A loop proline, set between a valine and a methionine, is the most distinctive residue of this site on the flagellar operon protein TIGR03826 from Dethiosulfovibrio.

Target sequence: MSGGSGIKACALCGRAFFGTSEDMACGDCEGRYRRLRDQVREYLWHQPGQVASIDQISADLGVPMKIMRELMKDPRFKGKEID

The binder is a 126-residue nanobody that begins without a reliably modelled position on the target.

Starting sequence: DVQLVESGGGLVQAGGSLRVSCAASGRPLSKYIVGWFRQAPGKEREFVAAIKWSDGTTYYADSVKGRFTISRDSAKNTVYLQMNSLKPEDTAVYYCAAVGPHLPPIVTDSNDYFYWGQGTQVTVSS

Folding the sequences together gives this model.
């Protein structure tokens, strides 16, 4: 059954992988995902009120909306920093 | 989002010239880094050239320096790759790629680019 993990889709490449609720990206994409997450945090830190819409972040950081929607599923961003 | 469409590929004799274009829609490229990569059959995708739109800085792979020129046209939201003195080893699918200004990439690393076109075939016959 569950061993604390499950099948998930990678936030960057979309490929199925085995991971926990905190794992957003497969092993091949983990480094790129972490850099992206850190850059989004840095971007938000410099915004008025530390809030921005997903479209604004996508436009300013040059990240596809598909990937931004996957980032929104990350518990570290949910409900607080991104409209 | 940005959509990238390459065009201008084709068949050309060795020693000839060809210009490929990358037209962007959805958003202006004016703050982006735009790169060209190529992939020949059975080989890994390799860096060809890139331009940082904001200051015009260009980067070239050693294998194409002096033969290829990357340029931009802001009015058309388009990047060009002028390829002169073409060789059979230049035969490949040429891909346009872009990444936004807040994620400075390793310019030569295809994994750092988020937007990709579908590619245009360039074939150089001997």
């Amino acid at each position: 059954m569950s061993g604390g993990s499950g099948i998930k889709a990678c936030a960057l490449c979309g490929r199925a992988f085995f991971g926990t609720s905190e794992d957003m990206a497969c092993g091949d994409c983990e480094g790129r995902y972490r850099r992206l997450r850190d850059q989004v945090r840095e971007y938000l830190w410099h915004q008025p009120g530390q809030v921005a819409s997903i479209d604004q972040i996508s436009a300013d950081l040059g990240v596809p909306m598909k990937i931004m929607r996957e980032l929104m599923k990350d518990p570290r961003f949910k409900g607080k920093e991104i409209d | 989002d940005v959509q990238l469409v390459e065009s201008g590929g084709g068949l050309v004799q060795a020693g000839g010239s060809l210009r490929v274009s990358c037209a962007a829609s959805g958003r202006p490229l004016s703050k982006y880094i735009v790169g060209w990569f190529r992939q020949a059959p059975g080989k890994e995708r390799e860096f060809v050239a890139a331009i940082k739109w904001s200051d015009g800085t260009t980067y070239y792979a050693d294998s194409v320096k002096g033969r290829f020129t990357i340029s931009r046209d802001s009015a058309k939201n388009t990047v060009y790759l002028q390829m002169n003195s073409l060789k059979p080893e230049d035969t490949a699918v040429y891909y346009c790629a872009a990444v936004g200004p807040h994620l400075p990439p390793i310019v030569t690393d295809s994994n750092d680019y988020f937007y990709w076109g579908q590619g245009t075939q360039v074939t150089v016959s001997s």

All structures and effects on binding here are computed predictions, presumably reasonable but not measured. Residues are numbered sequentially along each chain, not by an antibody convention. Each step edits the template, meaning the best design so far.

## Step 1: Position 106

Q: What does Ile106His in the binder's CDR3 do?

A: It is predicted to improve binding and is carried forward. His106 makes no lasting contact with the target, so contacts do not explain the gain.

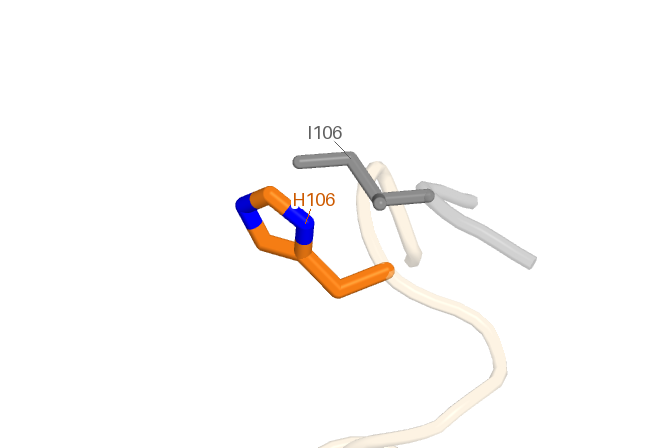
Ile106His, with the old side chain gray and the new one orange; target residues, blue in other close-ups, are too distant to appear. In every panel, a dashed line is a polar contact in that particular model; the text follows the consensus of the predictions, so the two can differ.

## Step 2: Position 114

Q: How does Phe114Trp, also in CDR3, fare?

A: Computed binding goes up, and Trp114 joins the template. Phenylalanine rests against target Arg32, Pro64 and Ile67, while tryptophan also reaches Leu12, Leu36 and Val63. Its larger ring probably covers this mostly nonpolar patch more fully.

Elsewhere, binder Asp112 gains a salt bridge to target Arg35, binder Tyr113 gains a backbone hydrogen bond to target Arg32, and binder Leu103 leaves target Leu36.

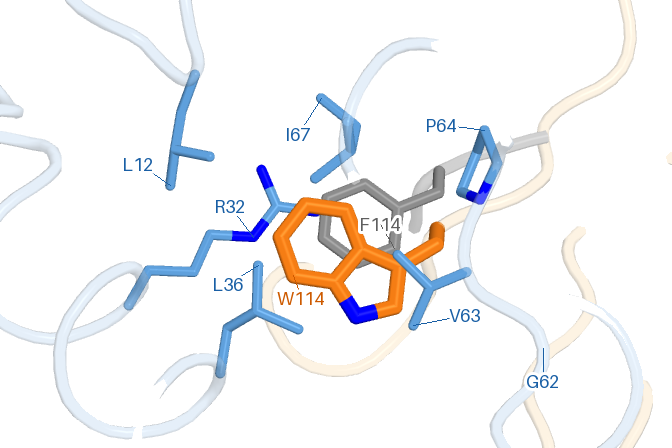
Phe114Trp among target Leu12, Arg32, Leu36, Val63, Pro64 and Ile67.

## Step 3: Positions 101 and 114

Q: What follows from pairing Pro101Leu with Trp114Phe in CDR3?

A: The pair is predicted to be tolerated, with little change, and the template stays. Either residue at 101 only grazes target Asp60. Phe114 loses target Leu12 but holds the rest of the patch. Tryptophan's advantage may be modest, or Leu101 may offset its loss.

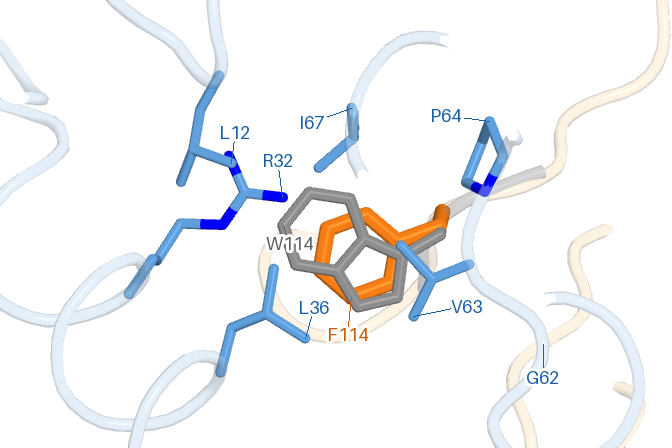
Trp114Phe beside target Leu12, Arg32, Leu36, Val63, Pro64 and Ile67.

## Step 4: Position 114

Q: What is the effect of Trp114Asp?

A: It is strongly disfavored by the calculation and is dropped. The binder can no longer be placed with confidence. A short, charged side chain is probably a poor substitute for a broad ring against the target's leucines, valine and isoleucine.

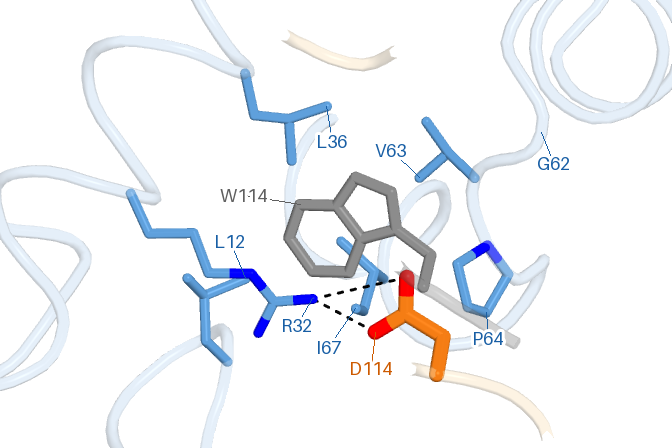
Trp114Asp with target Leu12, Arg32, Leu36, Val63, Pro64 and Ile67.

## Step 5: Positions 32 and 114

Q: What happens when Tyr32Phe in CDR1 accompanies Trp114Phe?

A: Computed binding goes down sharply, with no dependable pose, so the template stands. Binder Tyr32 lies against target Gly62 and hydrogen-bonds to the backbone of Ala59. Since Phe114 is tolerated in step 3, the missing hydroxyl is a suspect, but Tyr32Phe is not tested alone.

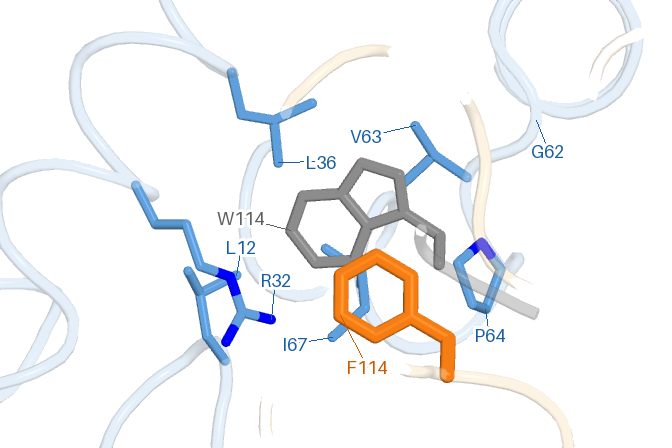
Trp114Phe facing target Leu12, Arg32, Leu36, Val63, Pro64 and Ile67.

## Step 6: Positions 100 and 114

Q: How do Gly100Tyr and Trp114Gln, both in CDR3, fare together?

A: They give a far poorer predicted binder, of uncertain placement, and are discarded. Binder Gly100 forms a backbone-to-backbone hydrogen bond with target Leu61. Tyrosine may crowd that close approach, and polar glutamine may suit the tryptophan's patch badly. Either could be responsible.

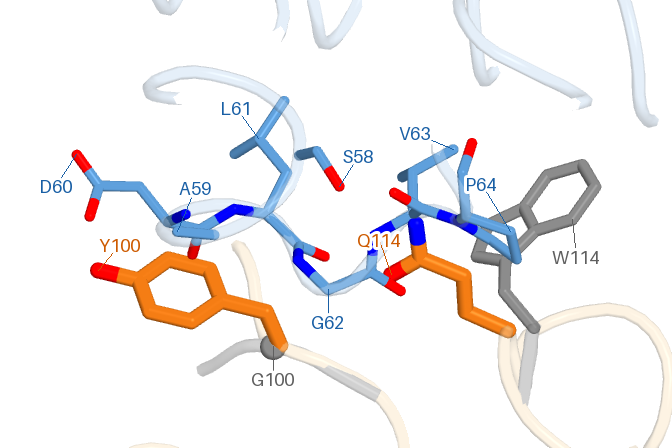
Gly100Tyr and Trp114Gln laid onto the earlier pose, beside target Ser58 through Pro64.

## Step 7: Position 103

Q: What does Leu103Tyr in CDR3 bring?

A: The edit is predicted to be advantageous and is kept. Leucine touches target Gln39, whereas tyrosine finds no consistent partner, and binder His102 loses its contact with target Leu61. These changes leave the gain unexplained.

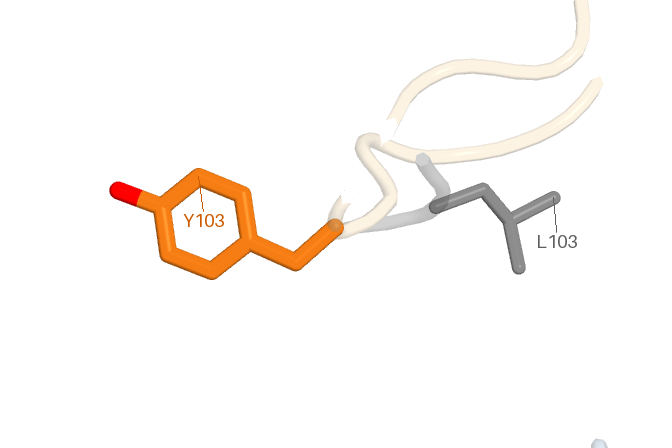
Leu103Tyr, with the old binder laid onto the new pose and no target residue near enough to draw.

## Step 8: Positions 27 and 115

Q: What comes of Arg27Pro in CDR1 with Tyr115Phe in CDR3?

A: They are predicted to impair binding severely, and neither is kept. In the template, binder Arg27 forms a salt bridge with target Asp55, hydrogen-bonds to Ser58 and lies against Ser58 and Ala59. Binder Tyr115 covers target Gly62, Val63 and Pro64 and hydrogen-bonds to the Val63 backbone. The variant has no reliable pose, perhaps because polar groups are lost or proline constrains CDR1.

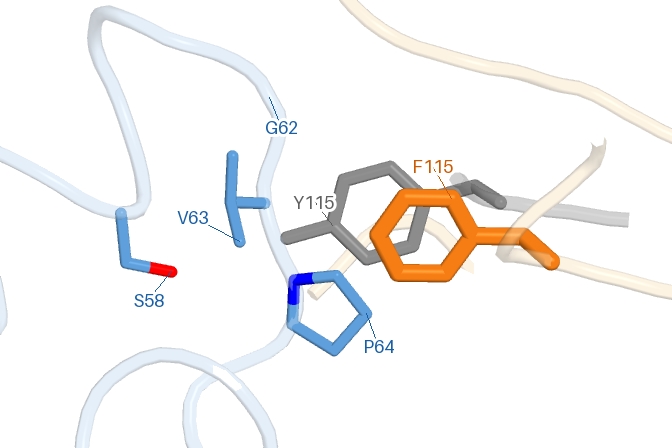
Tyr115Phe beside target Ser58, Gly62, Val63 and Pro64.

## Step 9: Positions 102 and 104

Q: How does the design respond to His102Leu and Pro104Gly in CDR3?

A: It becomes a better predicted binder and the new template. His102 only brushes target Gln39, while Leu102 makes a backbone hydrogen bond to it and nestles against target Leu61. Neither residue at 104 holds a contact, but binder Tyr103 now meets target Glu42, Tyr43 and His46. Glycine may let the loop settle while leucine adds nonpolar contact, though their shares cannot be separated.

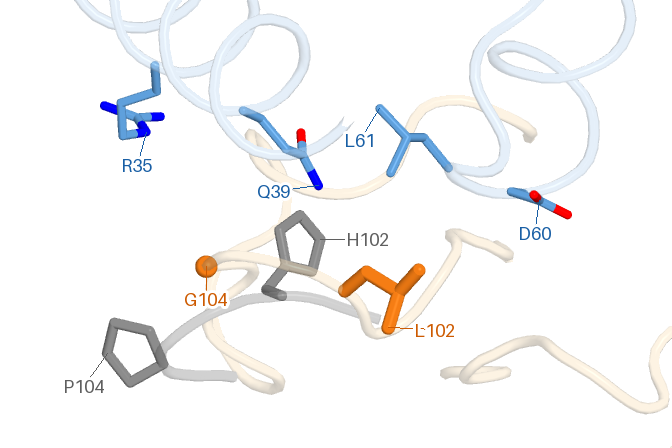
His102Leu and Pro104Gly near target Arg35, Gln39, Asp60 and Leu61.

## Step 10: Positions 31 and 111

Q: What do Lys31Asn in CDR1 and Asn111Lys in CDR3 do?

A: The pair is predicted to be very damaging and is set aside. Binder Lys31 forms a salt bridge with target Asp60, and neutral Asn31 keeps no regular contact. Position 111 retains its backbone hydrogen bond to target Arg32. The visible change is at 31, but this step cannot isolate the cause.

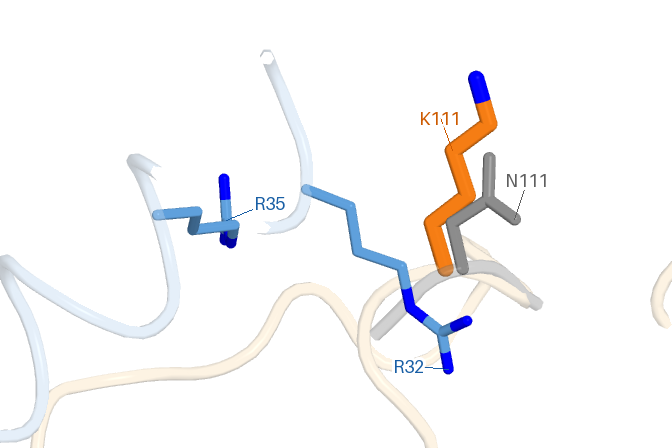
Asn111Lys beside target Arg32 and Arg35.

## Step 11: Positions 114 and 115

Q: What results from Trp114Ile with Tyr115His?

A: Computed binding falls steeply, and the template is unchanged. The original rings both lie over target Gly62, Val63 and Pro64, with Trp114 extending across the neighboring patch. The smaller replacements probably cover too little of this surface, and no trustworthy pose emerges.

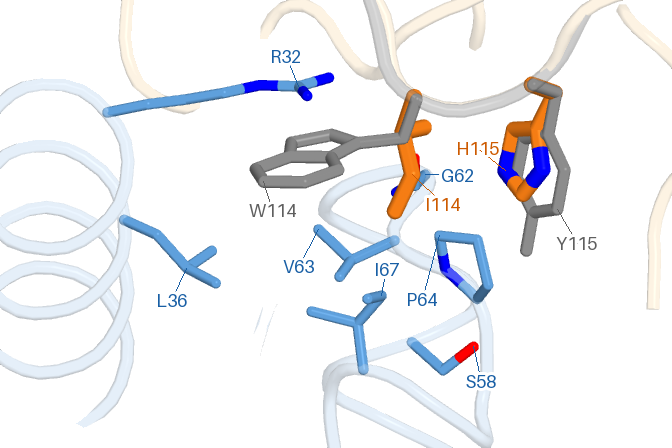
Trp114Ile and Tyr115His laid onto the earlier pose, near target Arg32, Leu36, Gly62, Val63, Pro64 and Ile67.

## Step 12: Positions 27 and 111

Q: How does Arg27Gln fare alongside Asn111Lys?

A: The combination is favored by the calculation, and both edits enter the template. Gln27 gives up arginine's contacts with target Ser58 and Ala59. Lys111 keeps the backbone hydrogen bond to target Arg32 and now also lies against it. Binder Leu102 meets target Asp60, and binder Tyr103 gains contact with target Leu36 and a backbone hydrogen bond to Gln39.

Meanwhile, binder Lys31 loses its salt bridge, and binder Tyr32 releases target Ala59 and Gly62. The interface appears to shift toward CDR3, though neither edit can take sole credit. Lys111 is evidently acceptable here, which points toward Lys31Asn in step 10, even though the salt bridge itself now seems dispensable.

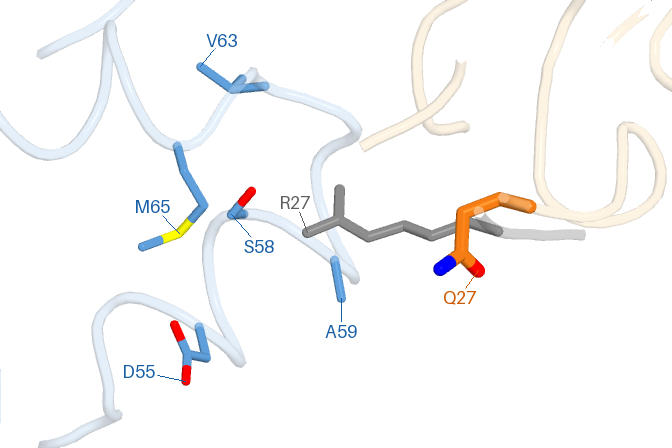
Arg27Gln with target Asp55, Ser58, Ala59, Val63 and Met65.

## Step 13: Position 101

Q: What is the effect of Pro101Ile?

A: Computed binding stays about level, so the template keeps proline. Neither side chain engages the target steadily. Binder Lys31 and Tyr32 recover their earlier contacts without a net gain, suggesting that these add little here.

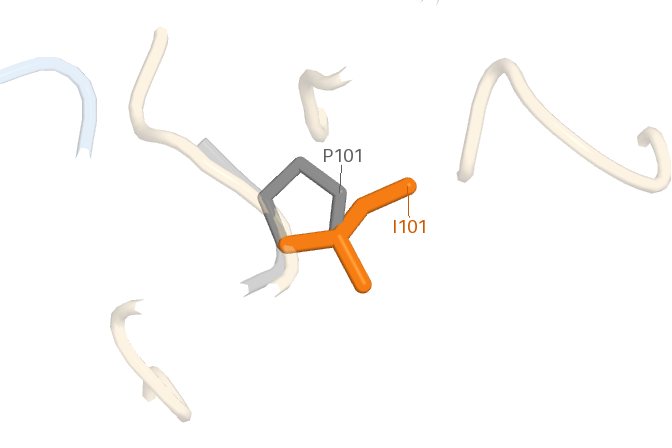
Pro101Ile, with no target residue close enough to show.

## Step 14: Position 100

Q: What does Gly100Leu do?

A: It is predicted to impair binding greatly and is rejected. The template's backbone hydrogen bond to target Leu61 gives way to an uncertain pose. There is probably no room for a branched side chain where the two backbones meet.

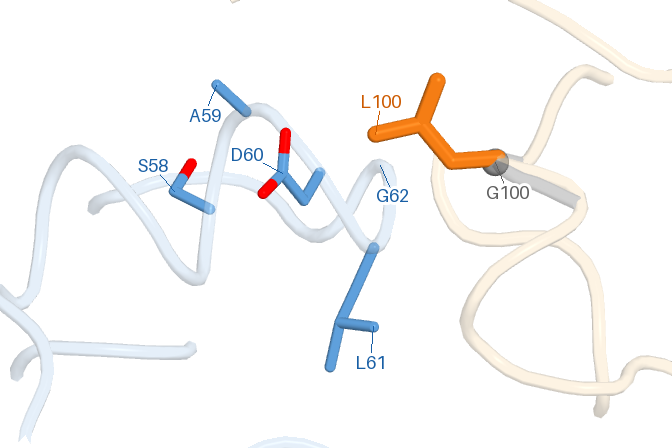
Gly100Leu laid onto the earlier pose, beside target Ser58 through Gly62.

## Step 15: Position 100

Q: How does Gly100Ser compare with the template?

A: It is a much poorer predicted binder and is not retained. Small, polar serine also leaves the binder without a convincing placement against target Leu61, so the difficulty seems to go beyond large or nonpolar side chains.

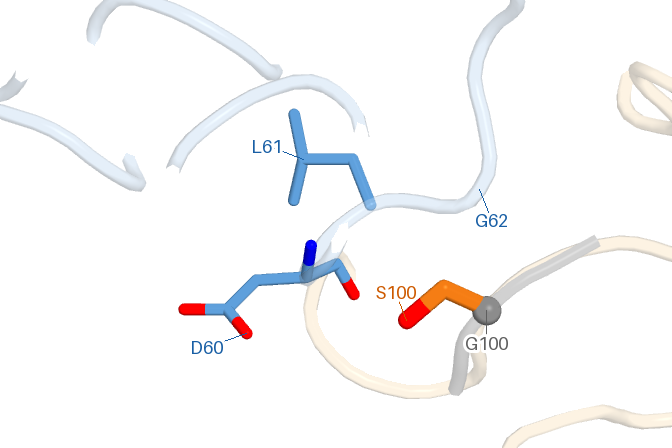
Gly100Ser laid onto the earlier pose, beside target Asp60, Leu61 and Gly62.

## Step 16: Position 100

Q: What happens with Gly100Ala?

A: The calculation heavily disfavors it, and glycine stays. A single added methyl group is enough to make the pose unreliable. Bonding to the target's Leu61 backbone probably needs a closeness, or a backbone shape, that only glycine allows.

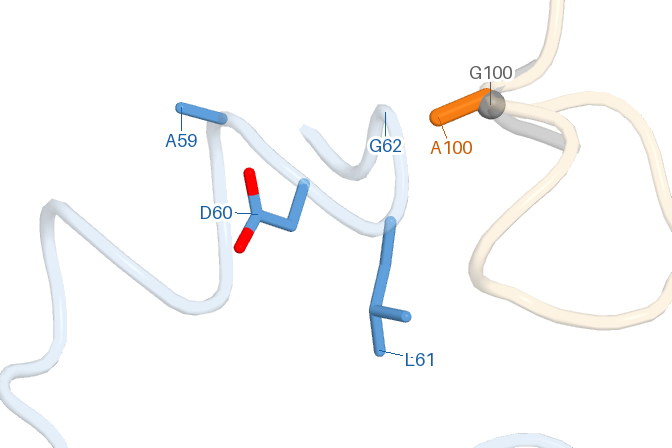
Gly100Ala laid onto the earlier pose, beside target Ala59 through Gly62.

## Step 17: Position 115

Q: What follows from Tyr115Ile?

A: Computed binding goes down a long way, so tyrosine remains. Isoleucine still touches target Gly62 and Pro64 but loses Val63. Binder Leu102 also leaves target Asp60, and binder Tyr103 leaves target Leu36 and Val63. The contacts of binder Lys31 and Tyr32 return without making up the loss. A flat ring probably fits this target loop better and helps seat the rest of CDR3.

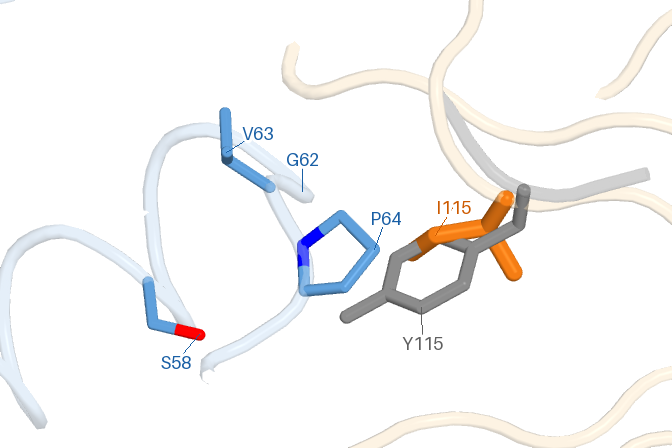
Tyr115Ile beside target Ser58, Gly62, Val63 and Pro64.

## What the predictions favor

The best design is the template from step 12, a far better predicted binder than the start, with a confidently modelled interface. It carries Arg27Gln, His102Leu, Leu103Tyr, Pro104Gly, Ile106His, Asn111Lys and Phe114Trp.

Final sequence: DVQLVESGGGLVQAGGSLRVSCAASGQPLSKYIVGWFRQAPGKEREFVAAIKWSDGTTYYADSVKGRFTISRDSAKNTVYLQMNSLKPEDTAVYYCAAVGPLYGPHVTDSKDYWYWGQGTQVTVSS

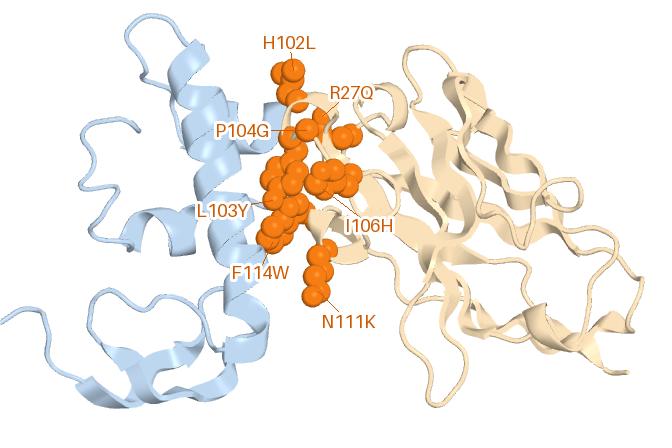
The final complex, with the target pale blue, the binder pale orange and side chains that differ from the start as orange spheres.

The predictions favor a CDR3 that lays aromatic rings over the target's nonpolar surface. Binder position 114 does best with tryptophan, spanning target Leu12, Arg32, Leu36, Val63, Pro64 and Ile67. Tyrosine suits binder position 115, over target Gly62 to Pro64, and position 103, which ends up against target Leu36, Gln39, Leu61 and Val63. Binder position 100 calls for glycine, bonded to the backbone of target Leu61.

Polar contacts surround this core in the model. Binder Asp112 forms a salt bridge with target Arg35, and backbone hydrogen bonds link binder Tyr103 to target Gln39, binder Gly104 to target Arg35, and binder Lys111 and Tyr113 to target Arg32. The binder's framework Asp1 also meets target Pro64 and Met65, though it, Asp112 and Tyr113 are never varied.

The predictions argue against any side chain at binder position 100, a small or polar one at 114, and loss of the tyrosine ring at 115. They also suggest caution with Arg27Pro, Lys31Asn and Tyr32Phe in CDR1, each seen only in a strongly disfavored pair.